Design review of an antibody Fv against a DUF4258 protein

The target is a DUF4258 domain-containing protein from Campylobacterota, possibly one domain of it: MREAVYIGNIEWRQHALERMLQRGISRNEVKLAIQNGEILERYESDIPFPGALFFHFFTKTIHVVASFDEEEKRIYIITAYIPNNEYFDDDLKTRRRDEN

The starting Fv, numbered sequentially along each chain, is: VH: EVKLHQSGAELVNPGASVKISCKAPGYNFGLNEYEWVKQRPGHGLEWIGEITAADGLTNYNEKFKDKATFTADTSSNTAYMQLSSLTSDDSAVYYCAKRDGVYWGQGTTVTVSS VL: DIELTQSPSSMYASLGERVTITCKASQDVSGYLNWFQQKPGKSPKTLIYHATKLMDGVPSRFSGSGSGQDYSLIISSLEFEDMGIYYCLQSEALPFTFGGGTKLELK

This is the structural model for those sequences.
Amino acid sequence: MREAVYIGNIEWRQHALERMLQRGISRNEVKLAIQNGEILERYESDIPFPGALFFHFFTKTIHVVASFDEEEKRIYIITAYIPNNEYFDDDLKTRRRDEN
Amino acid sequence: EVKLHQSGAELVNPGASVKISCKAPGYNFGLNEYEWVKQRPGHGLEWIGEITAADGLTNYNEKFKDKATFTADTSSNTAYMQLSSLTSDDSAVYYCAKRDGVYWGQGTTVTVSS
Amino acid sequence: DIELTQSPSSMYASLGERVTITCKASQDVSGYLNWFQQKPGKSPKTLIYHATKLMDGVPSRFSGSGSGQDYSLIISSLEFEDMGIYYCLQSEALPFTFGGGTKLELK
């Protein structure tokens, strides 16, 4: 997956870009999260392709959910968002079991 | 096996509200967008909108903006759609779906008494 | 909004016949097009995702093709269990939109 970011093989669907714009997240921030970020969770049985949750901090913390087409060496952005304490603990990495 | 389980059929009065649930099993609830779809005979399928479970961001089809309200509850792995100010035009089968419409719930029939 | 036009709206076909259903988008949807089947009283069952990719457990007689604005669902040899209504769905852009459906009946 990280190699595909290096060669720029990321599929940017219009719908994904619209969601990123709504959240103030740039394409470069997403690339950095996949390339240099910490993998928090792996989804080996997801379809159409296996995926992962990435954590990255630069000027702000972001989460990126991406899947990887191993055959074509292509990354699909499922979603990208700014995590908050409603769904994650203070480290913004660990899921909260009980909200609030 | 990814199954979405929706709440049961509703028979409601005009002007009331109804809240439909969509329970997703498994550990990845917070990683998905959940789509809501309306199906009526003669009107086909209509996308109502979506919610991102992780942060609650919603996108509504403009046609349903004043009709539907989405919420998500990470503690119960459940997405909700509330339909307000019900009329006979709201009588339909409502589906939740995830992964851009790849996985579908079983549907919830809402009948608004006339 | 991206309009999806399915053709035909209904058809009769014989067992063993090759069936082709088309979906034309008003704009390029870049392969973000799914095909699903719905039987009376049942929920949708996805057959094809991302234009050409077969869902696990769907018979290999089903295939998808196309790109850009023009997509097809193909049943290579019709079986009795294939009766129902077939829909396309685009997920390239919001709002997501559906084709009008194709009702497939046996002769």
């Amino acid at each position: 997956m990280r190699e595909a970011v290096y060669i720029g093989n990321i599929e940017w669907r219009q719908h994904a870009l619209e969601r990123m714009l709504q959240r103030g997240i740039s394409r470069n921030e997403v690339k950095l999260a996949i390339q240099n970020g910490e993998i928090l969770e792996r989804y080996e049985s997801d379809i159409p392709f296996p995926g992962a949750l990435f954590f990255h901090f630069f000027t702000k913390t972001i989460h990126v959910v991406a899947s990887f087409d191993e055959e074509e060496k292509r990354i699909y952005i499922i979603t990208a968002y700014i995590p908050n304490n409603e769904y994650f603990d203070d480290d913004l990495k660990t899921r909260r079991r009980d909200e609030n | 096996e990814v199954k979405l389980h929706q709440s049961g059929a509703e028979l409601v009065n005009p002007g009331a509200s109804v809240k439909i649930s969509c329970k997703a099993p498994g550990y990845n609830f917070g990683l998905n967008e959940y789509e809501w779809v309306k199906q009526r005979p003669g009107h086909g399928l209509e996308w109502i909108g979506e919610i991102t479970a992780a942060d609650g961001l919603t996108n509504y089809n403009e046609k349903f903006k004043d009709k539907a309200t989405f919420t998500a509850d990470t503690s119960s792995n459940t997405a909700y759609m509330q339909l307000s100010s019900l009329t006979s035009d709201d009588s339909a089968v409502y589906y939740c779906a995830k992964r851009d419409g790849v996985y579908w719930g079983q549907g919830t029939t809402v009948t608004v008494s006339s | 909004d991206i309009e999806l036009t399915q053709s035909p709206s209904s058809m009769y076909a014989s067992l063993g016949e090759r069936v082709t259903i088309t979906c034309k988008a008003s704009q390029d949807v870049s392969g973000y097009l799914n095909w699903f089947q719905q039987k009376p009283g049942k929920s949708p069952k996805t057959l094809i995702y991302h234009a050409t990719k077969l869902m696990d457990g769907v018979p290999s007689r089903f295939s998808g093709s196309g790109s850009g604005q023009d997509y097809s669902l193909i049943i290579s040899s019709l079986e009795f269990e294939d009766m129902g209504i077939y829909y396309c769905l685009q997920s390239e852009a919001l709002p997501f939109t559906f084709g009008g459906g194709t009702k497939l009946e046996l002769k």

All structures and outcomes here are predictions, with no measured affinity behind them.

Trial 1 is heavy Asp55→Ser + heavy Leu57→Gly, in CDR-H2. The aspartate forms a salt bridge with target Arg23, and the leucine rests against target Gln22 and Arg23. The variant ranks worse than the starting design, which remains the incumbent. No reliable pose emerges, so the new contacts are unknown, but removing both a charge partner and a packing surface from one arginine is a plausible cause.

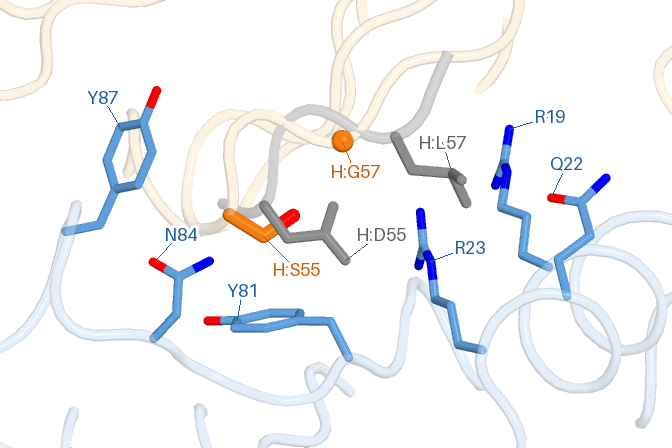
Heavy Asp55→Ser + heavy Leu57→Gly near target Gln22 and Arg23, with old side chains gray, new ones orange and target residues blue. Each close-up shows one of several predicted models, with close polar atoms joined by dashes; the description keeps to bonds found in a majority of the models.

Trial 2 makes heavy Leu31→Gln + light Glu92→Tyr. The leucine lies against target Tyr43 and Val65, while the glutamate touches target Gln14 and shares a backbone hydrogen bond with His15. The ranking is about level, and neither mutation is kept. Those contacts survive, and the glutamine adds a hydrogen bond to target Arg95 as the tyrosine reaches Arg13, without evident benefit.

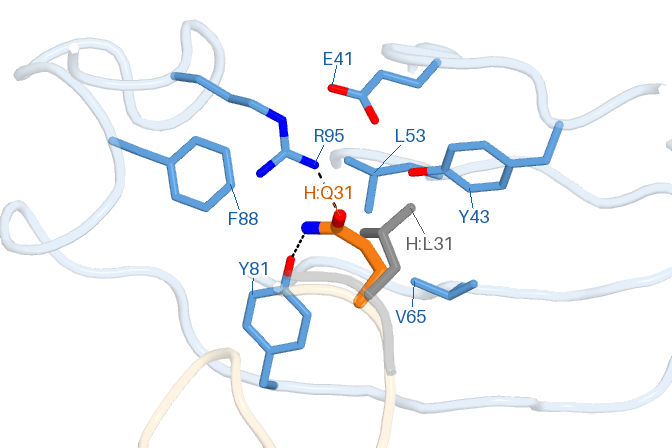
Heavy Leu31→Gln among target Tyr43, Val65 and Arg95.

Trial 3 combines heavy Phe29→Tyr + heavy Thr52→Asp. The phenylalanine has no stable contact with the target, and the threonine hydrogen-bonds to target Arg23. This pair outperforms the incumbent by a wide margin in silico and replaces it. Heavy Asp52 makes a salt bridge with that arginine, whereas heavy Tyr29 only grazes target Tyr43. Nearby, heavy Asn28 gains a hydrogen bond to target Arg95. A second carboxylate beside Arg23 is the likelier explanation, though neither mutation is tested alone.

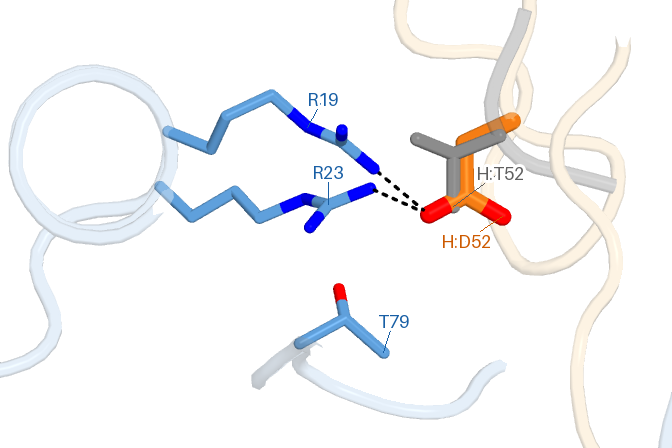
Heavy Thr52→Asp beside target Arg19, Arg23 and Thr79.

Trial 4 reverses a CDR-H3 charge with heavy Asp100→Arg, where the aspartate pairs with target Arg13. It underperforms in silico and is dropped. The arginine packs against target Arg13, His15 and Ile78 and hydrogen-bonds to the Ile78 backbone, but it brings positive charge close to Arg13 and Arg19. The lost salt bridge and added repulsion probably outweigh the extra packing.

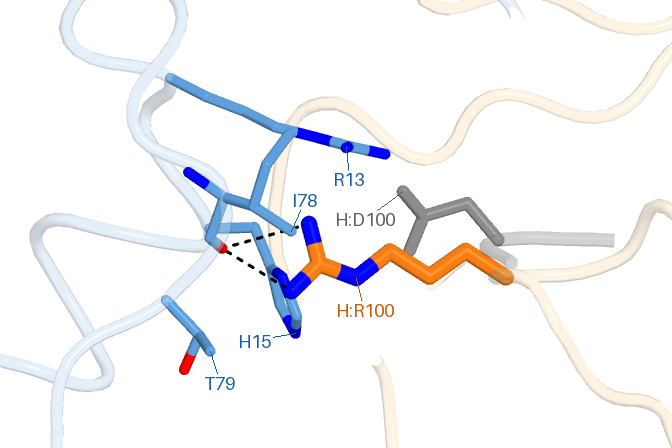
Heavy Asp100→Arg with target Arg13, His15 and Ile78.

In trial 5, heavy Glu33→Pro + heavy Glu50→Leu replaces two acids, the first salt-bridged to target Arg19 and the second hydrogen-bonded to target His15. The result ranks worse, so the incumbent stands. The proline makes no lasting contact, the leucine merely brushes Arg19, and heavy Leu57 and Asn59 lose touch with target Gln22. Nonpolar side chains seem ill suited to this polar patch, although proline may also distort the backbone.

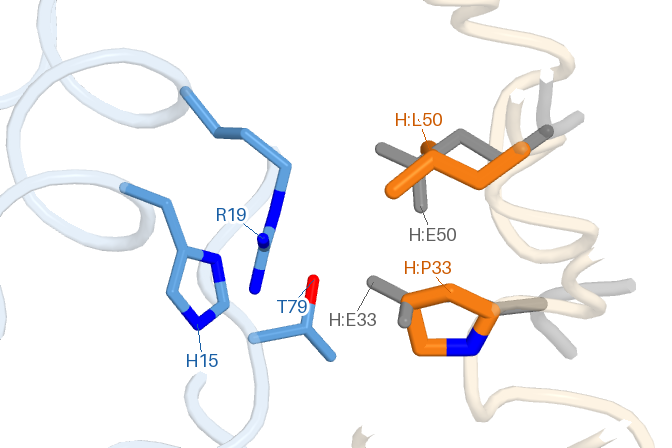
Heavy Glu33→Pro + heavy Glu50→Leu facing target His15 and Arg19.

Trial 6 tries heavy Leu31→Ile + light Glu92→Asp. In the incumbent, the leucine touches target Ile78 and the glutamate bonds through its backbone to target His15. The rank hardly moves, and the pair is set aside. Both contacts persist, as might be expected when one hydrophobe replaces another and the hydrogen bond needs no particular side chain.

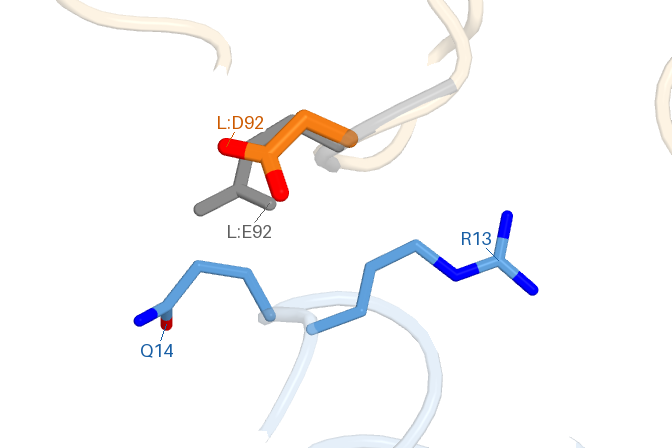
Light Glu92→Asp next to target Arg13 and Gln14.

Trial 7 is heavy Tyr29→Ala + heavy Asp100→Ala. The tyrosine skims target Tyr43, and the aspartate holds the salt bridge to target Arg13. In silico the variant underperforms, and it is discarded. Both alanines make only glancing contact. Losing the Arg13 pairing would fit trial 4, but the missing aromatic ring may contribute too.

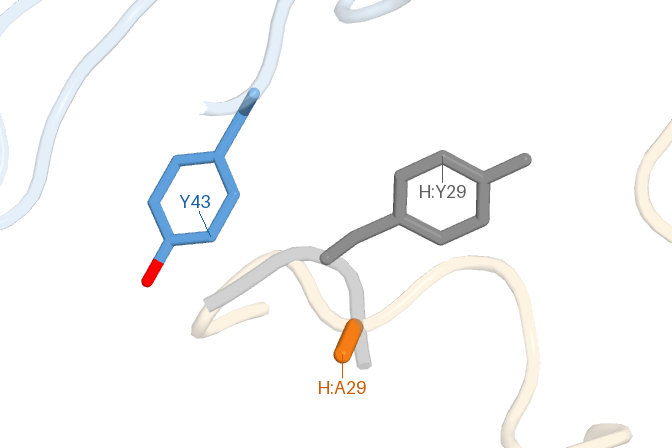
Heavy Tyr29→Ala near target Tyr43.

Trial 8 introduces heavy Asp52→Tyr + heavy Ala53→Met. The aspartate pairs with target Arg23, and the alanine backbone hydrogen-bonds to target Tyr87. This design ranks below the incumbent and is not kept. The tyrosine hydrogen-bonds to target His15 and lies against Arg19, the methionine scarcely reaches Tyr87, and heavy Leu57 loses its packing on target Arg19 and Gln22. The new contacts apparently cannot replace the salt bridge, and the added bulk may displace the loop.

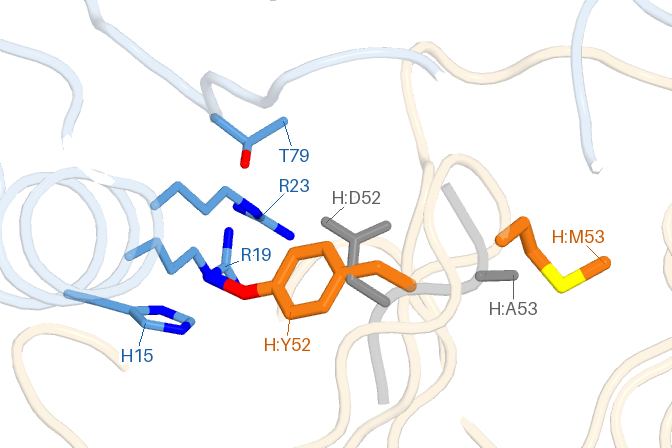
Heavy Asp52→Tyr + heavy Ala53→Met near target His15, Arg19 and Arg23.

Trial 9 makes the single mutation heavy Asp55→Trp, at the other aspartate paired with target Arg23. It ranks far worse, leaving the incumbent in place. As in trial 1, the complex cannot be modelled with confidence. Both variants lack this carboxylate, which suggests that it matters, and the large indole may be hard to accommodate as well.

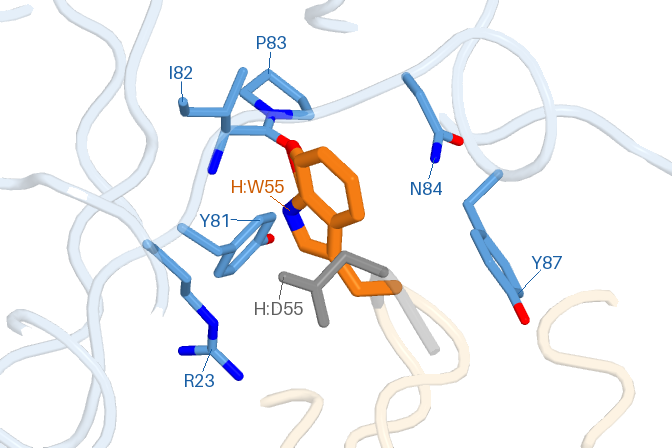
Heavy Asp55→Trp among target Arg23, Tyr81, Asn84 and Tyr87.

Trial 10 turns to CDR-L1 with light Ser30→Leu, where the serine makes only faint contact with target Glu11. The two designs rank about equally, so serine stays. The leucine's contact is just as faint, suggesting that this position is too peripheral for a larger hydrophobe to help.

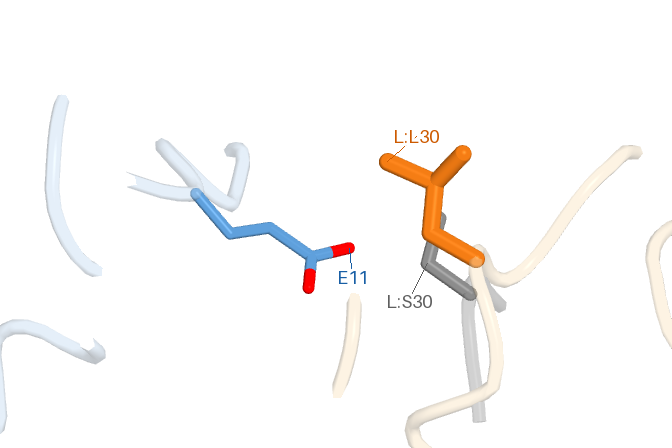
Light Ser30→Leu near target Glu11.

Trial 11 pairs heavy Asn28→Glu + heavy Gly30→Tyr. The asparagine hydrogen-bonds to and rests on target Arg95, and the glycine sits at the fringe of target Tyr43 and Val65. With the ranking essentially unchanged, the incumbent holds. The glutamate finds no steady partner, while the tyrosine packs against target Tyr43, Asp46 and Val65 and hydrogen-bonds to Asp46. Gain and loss may cancel, or neither may count for much.

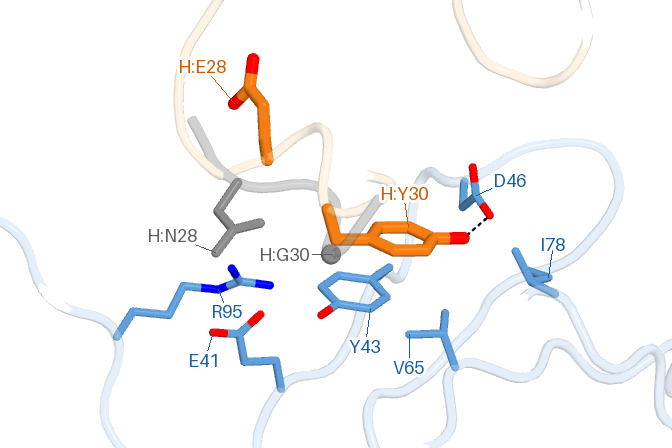
Heavy Asn28→Glu + heavy Gly30→Tyr around target Tyr43, Asp46, Val65 and Arg95.

Trial 12 tests light His50→Met + light Phe96→Ser. The histidine lies against target Pro48 and Tyr76, and the phenylalanine against target His15. The variant ranks about the same and is not adopted. Methionine keeps both of the histidine's contacts, serine loses His15, and light Leu94 picks up packing on target Glu18. The ring at light position 96 therefore looks dispensable, at least in this combination.

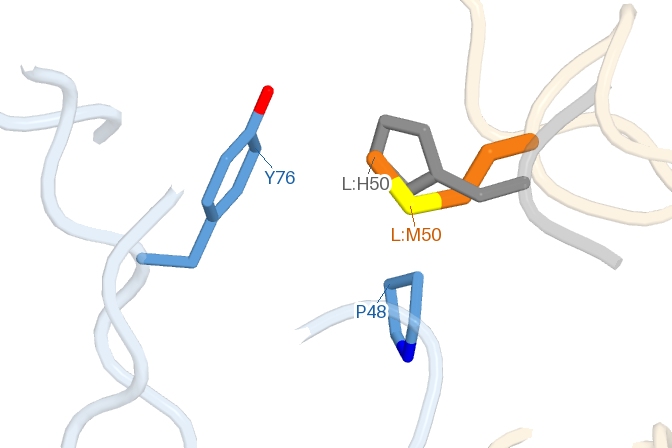
Light His50→Met beside target Pro48 and Tyr76.

Trial 13 is light His50→Phe, at the same CDR-L2 position over target Pro48 and Tyr76. It outperforms the incumbent in silico and takes its place. The phenylalanine retains both contacts and adds target Phe49. A larger, less polar ring probably suits this cluster of proline and aromatics, and it reaches a residue that neither histidine nor methionine packs against.

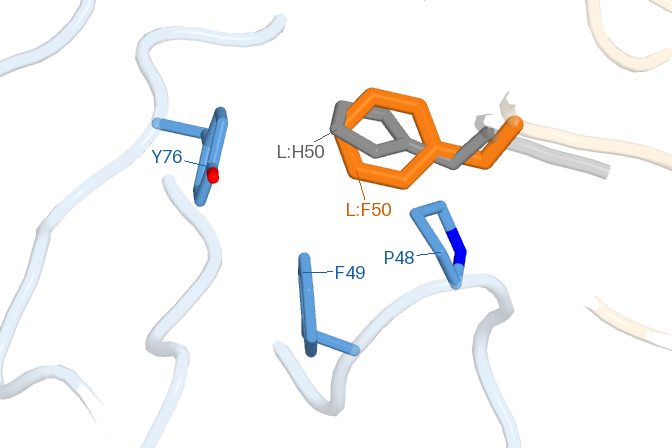
Light His50→Phe with target Pro48, Phe49 and Tyr76.

Trial 14 brings heavy Glu33→Thr + light Glu92→Tyr. The heavy-chain glutamate forms a salt bridge with target Arg19, and the light-chain one touches target Gln14 and the His15 backbone. The pair ranks better and becomes the incumbent. Threonine still engages Arg19 through a hydrogen bond, while tyrosine keeps the old contacts and adds packing on target Arg13. Heavy Glu50 also gains packing on His15. With heavy Glu50 and Asp52 nearby, Arg19 may not need another acid. Credit is uncertain, since the same tyrosine brought no net gain in trial 2, with a different partner and background.

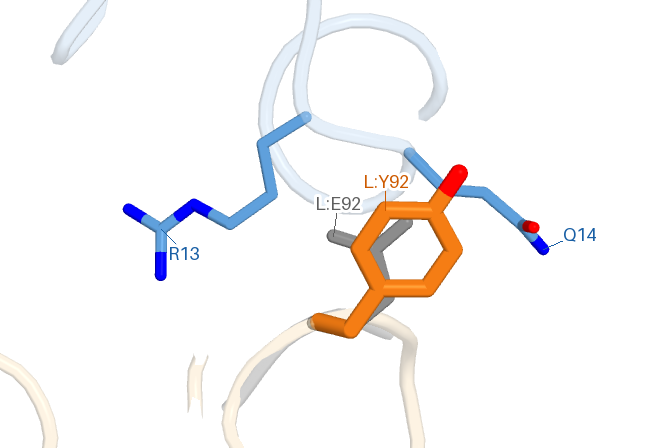
Light Glu92→Tyr alongside target Arg13 and Gln14.

Trial 15 applies heavy Glu50→Ser + heavy Arg99→Lys. The glutamate now hydrogen-bonds to target His15 and pairs with Arg19. The arginine pairs with target Asp46, packs on Ile47 and bonds to its backbone. The variant underperforms heavily in silico and is rejected. Lysine preserves both polar interactions and loses only the packing. Serine hydrogen-bonds to Arg19 but gives up His15 and the salt bridge, and heavy Thr33 and Asp52 lose their links to Arg19 too. Disruption of that network is the likelier cause, though the lysine cannot be excluded.

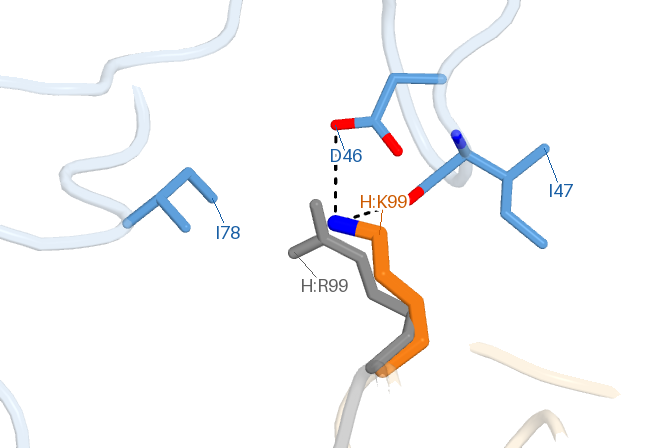
Heavy Arg99→Lys near target Asp46 and Ile47.

Trial 16 is heavy Gly30→Asn, where the glycine has only marginal contact with target Tyr43, Val65 and Ile78. It ranks roughly even with the incumbent, which is retained. The asparagine packs on Tyr43 and hydrogen-bonds to target Asp46, much as the tyrosine does in trial 11. The contacts do not explain why this brings no gain.

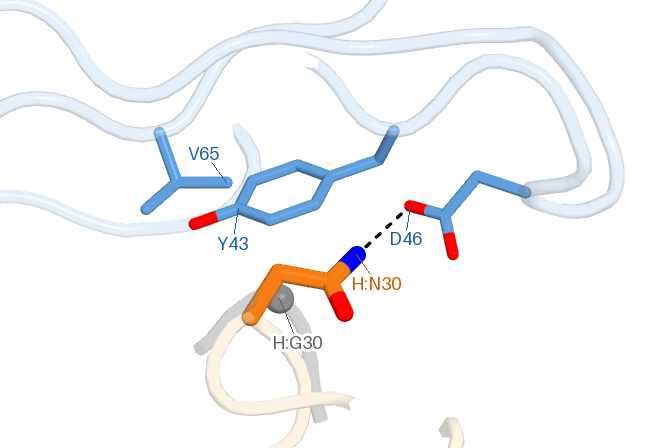
Heavy Gly30→Asn beside target Tyr43, Asp46 and Val65.

The best design carries heavy Phe29→Tyr + heavy Glu33→Thr + heavy Thr52→Asp + light His50→Phe + light Glu92→Tyr. It ranks far better than the start, with a confidently predicted interface, and its sequence is: VH: EVKLHQSGAELVNPGASVKISCKAPGYNYGLNTYEWVKQRPGHGLEWIGEIDAADGLTNYNEKFKDKATFTADTSSNTAYMQLSSLTSDDSAVYYCAKRDGVYWGQGTTVTVSS VL: DIELTQSPSSMYASLGERVTITCKASQDVSGYLNWFQQKPGKSPKTLIYFATKLMDGVPSRFSGSGSGQDYSLIISSLEFEDMGIYYCLQSYALPFTFGGGTKLELK

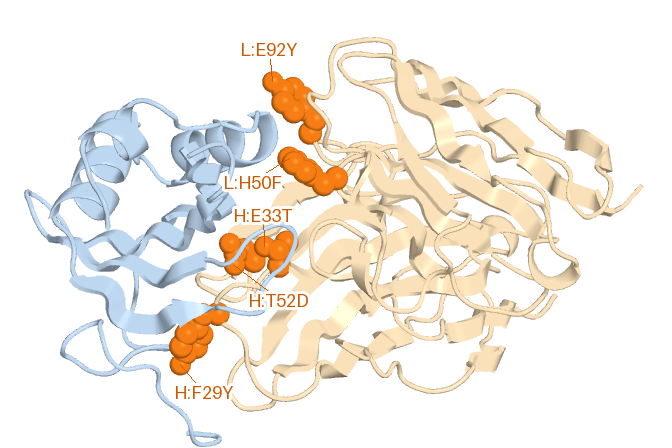
The final complex, with the target pale blue, the binder pale orange and side chains that differ from the start as orange spheres.

Above all, the predictions favor acids facing the target's arginines. Heavy Glu50 engages target His15 and Arg19, heavy Asp52 bridges Arg19 and Arg23, heavy Asp55 pairs with Arg23, and heavy Asp100 pairs with Arg13. Every variant that removes one of these four ranks worse, although only positions 55 and 100 are tested singly. At heavy position 33, a small hydrogen-bonding side chain appears sufficient. Heavy Leu57 supplies packing over target Arg19, Gln22 and Arg23, and heavy Arg99 supplies the opposite charge for target Asp46.

On the light chain, the predictions favor phenylalanine at position 50, against target Pro48, Phe49 and Tyr76, and more tentatively tyrosine at position 92, along target Arg13 and Gln14. Added contacts from heavy positions 30 and 31 and extra bulk at light position 30 show no computed benefit. The changes to avoid are positive charge at heavy position 100, bulky replacements for the CDR-H2 aspartates, and any trade of the four key carboxylates for neutral contacts.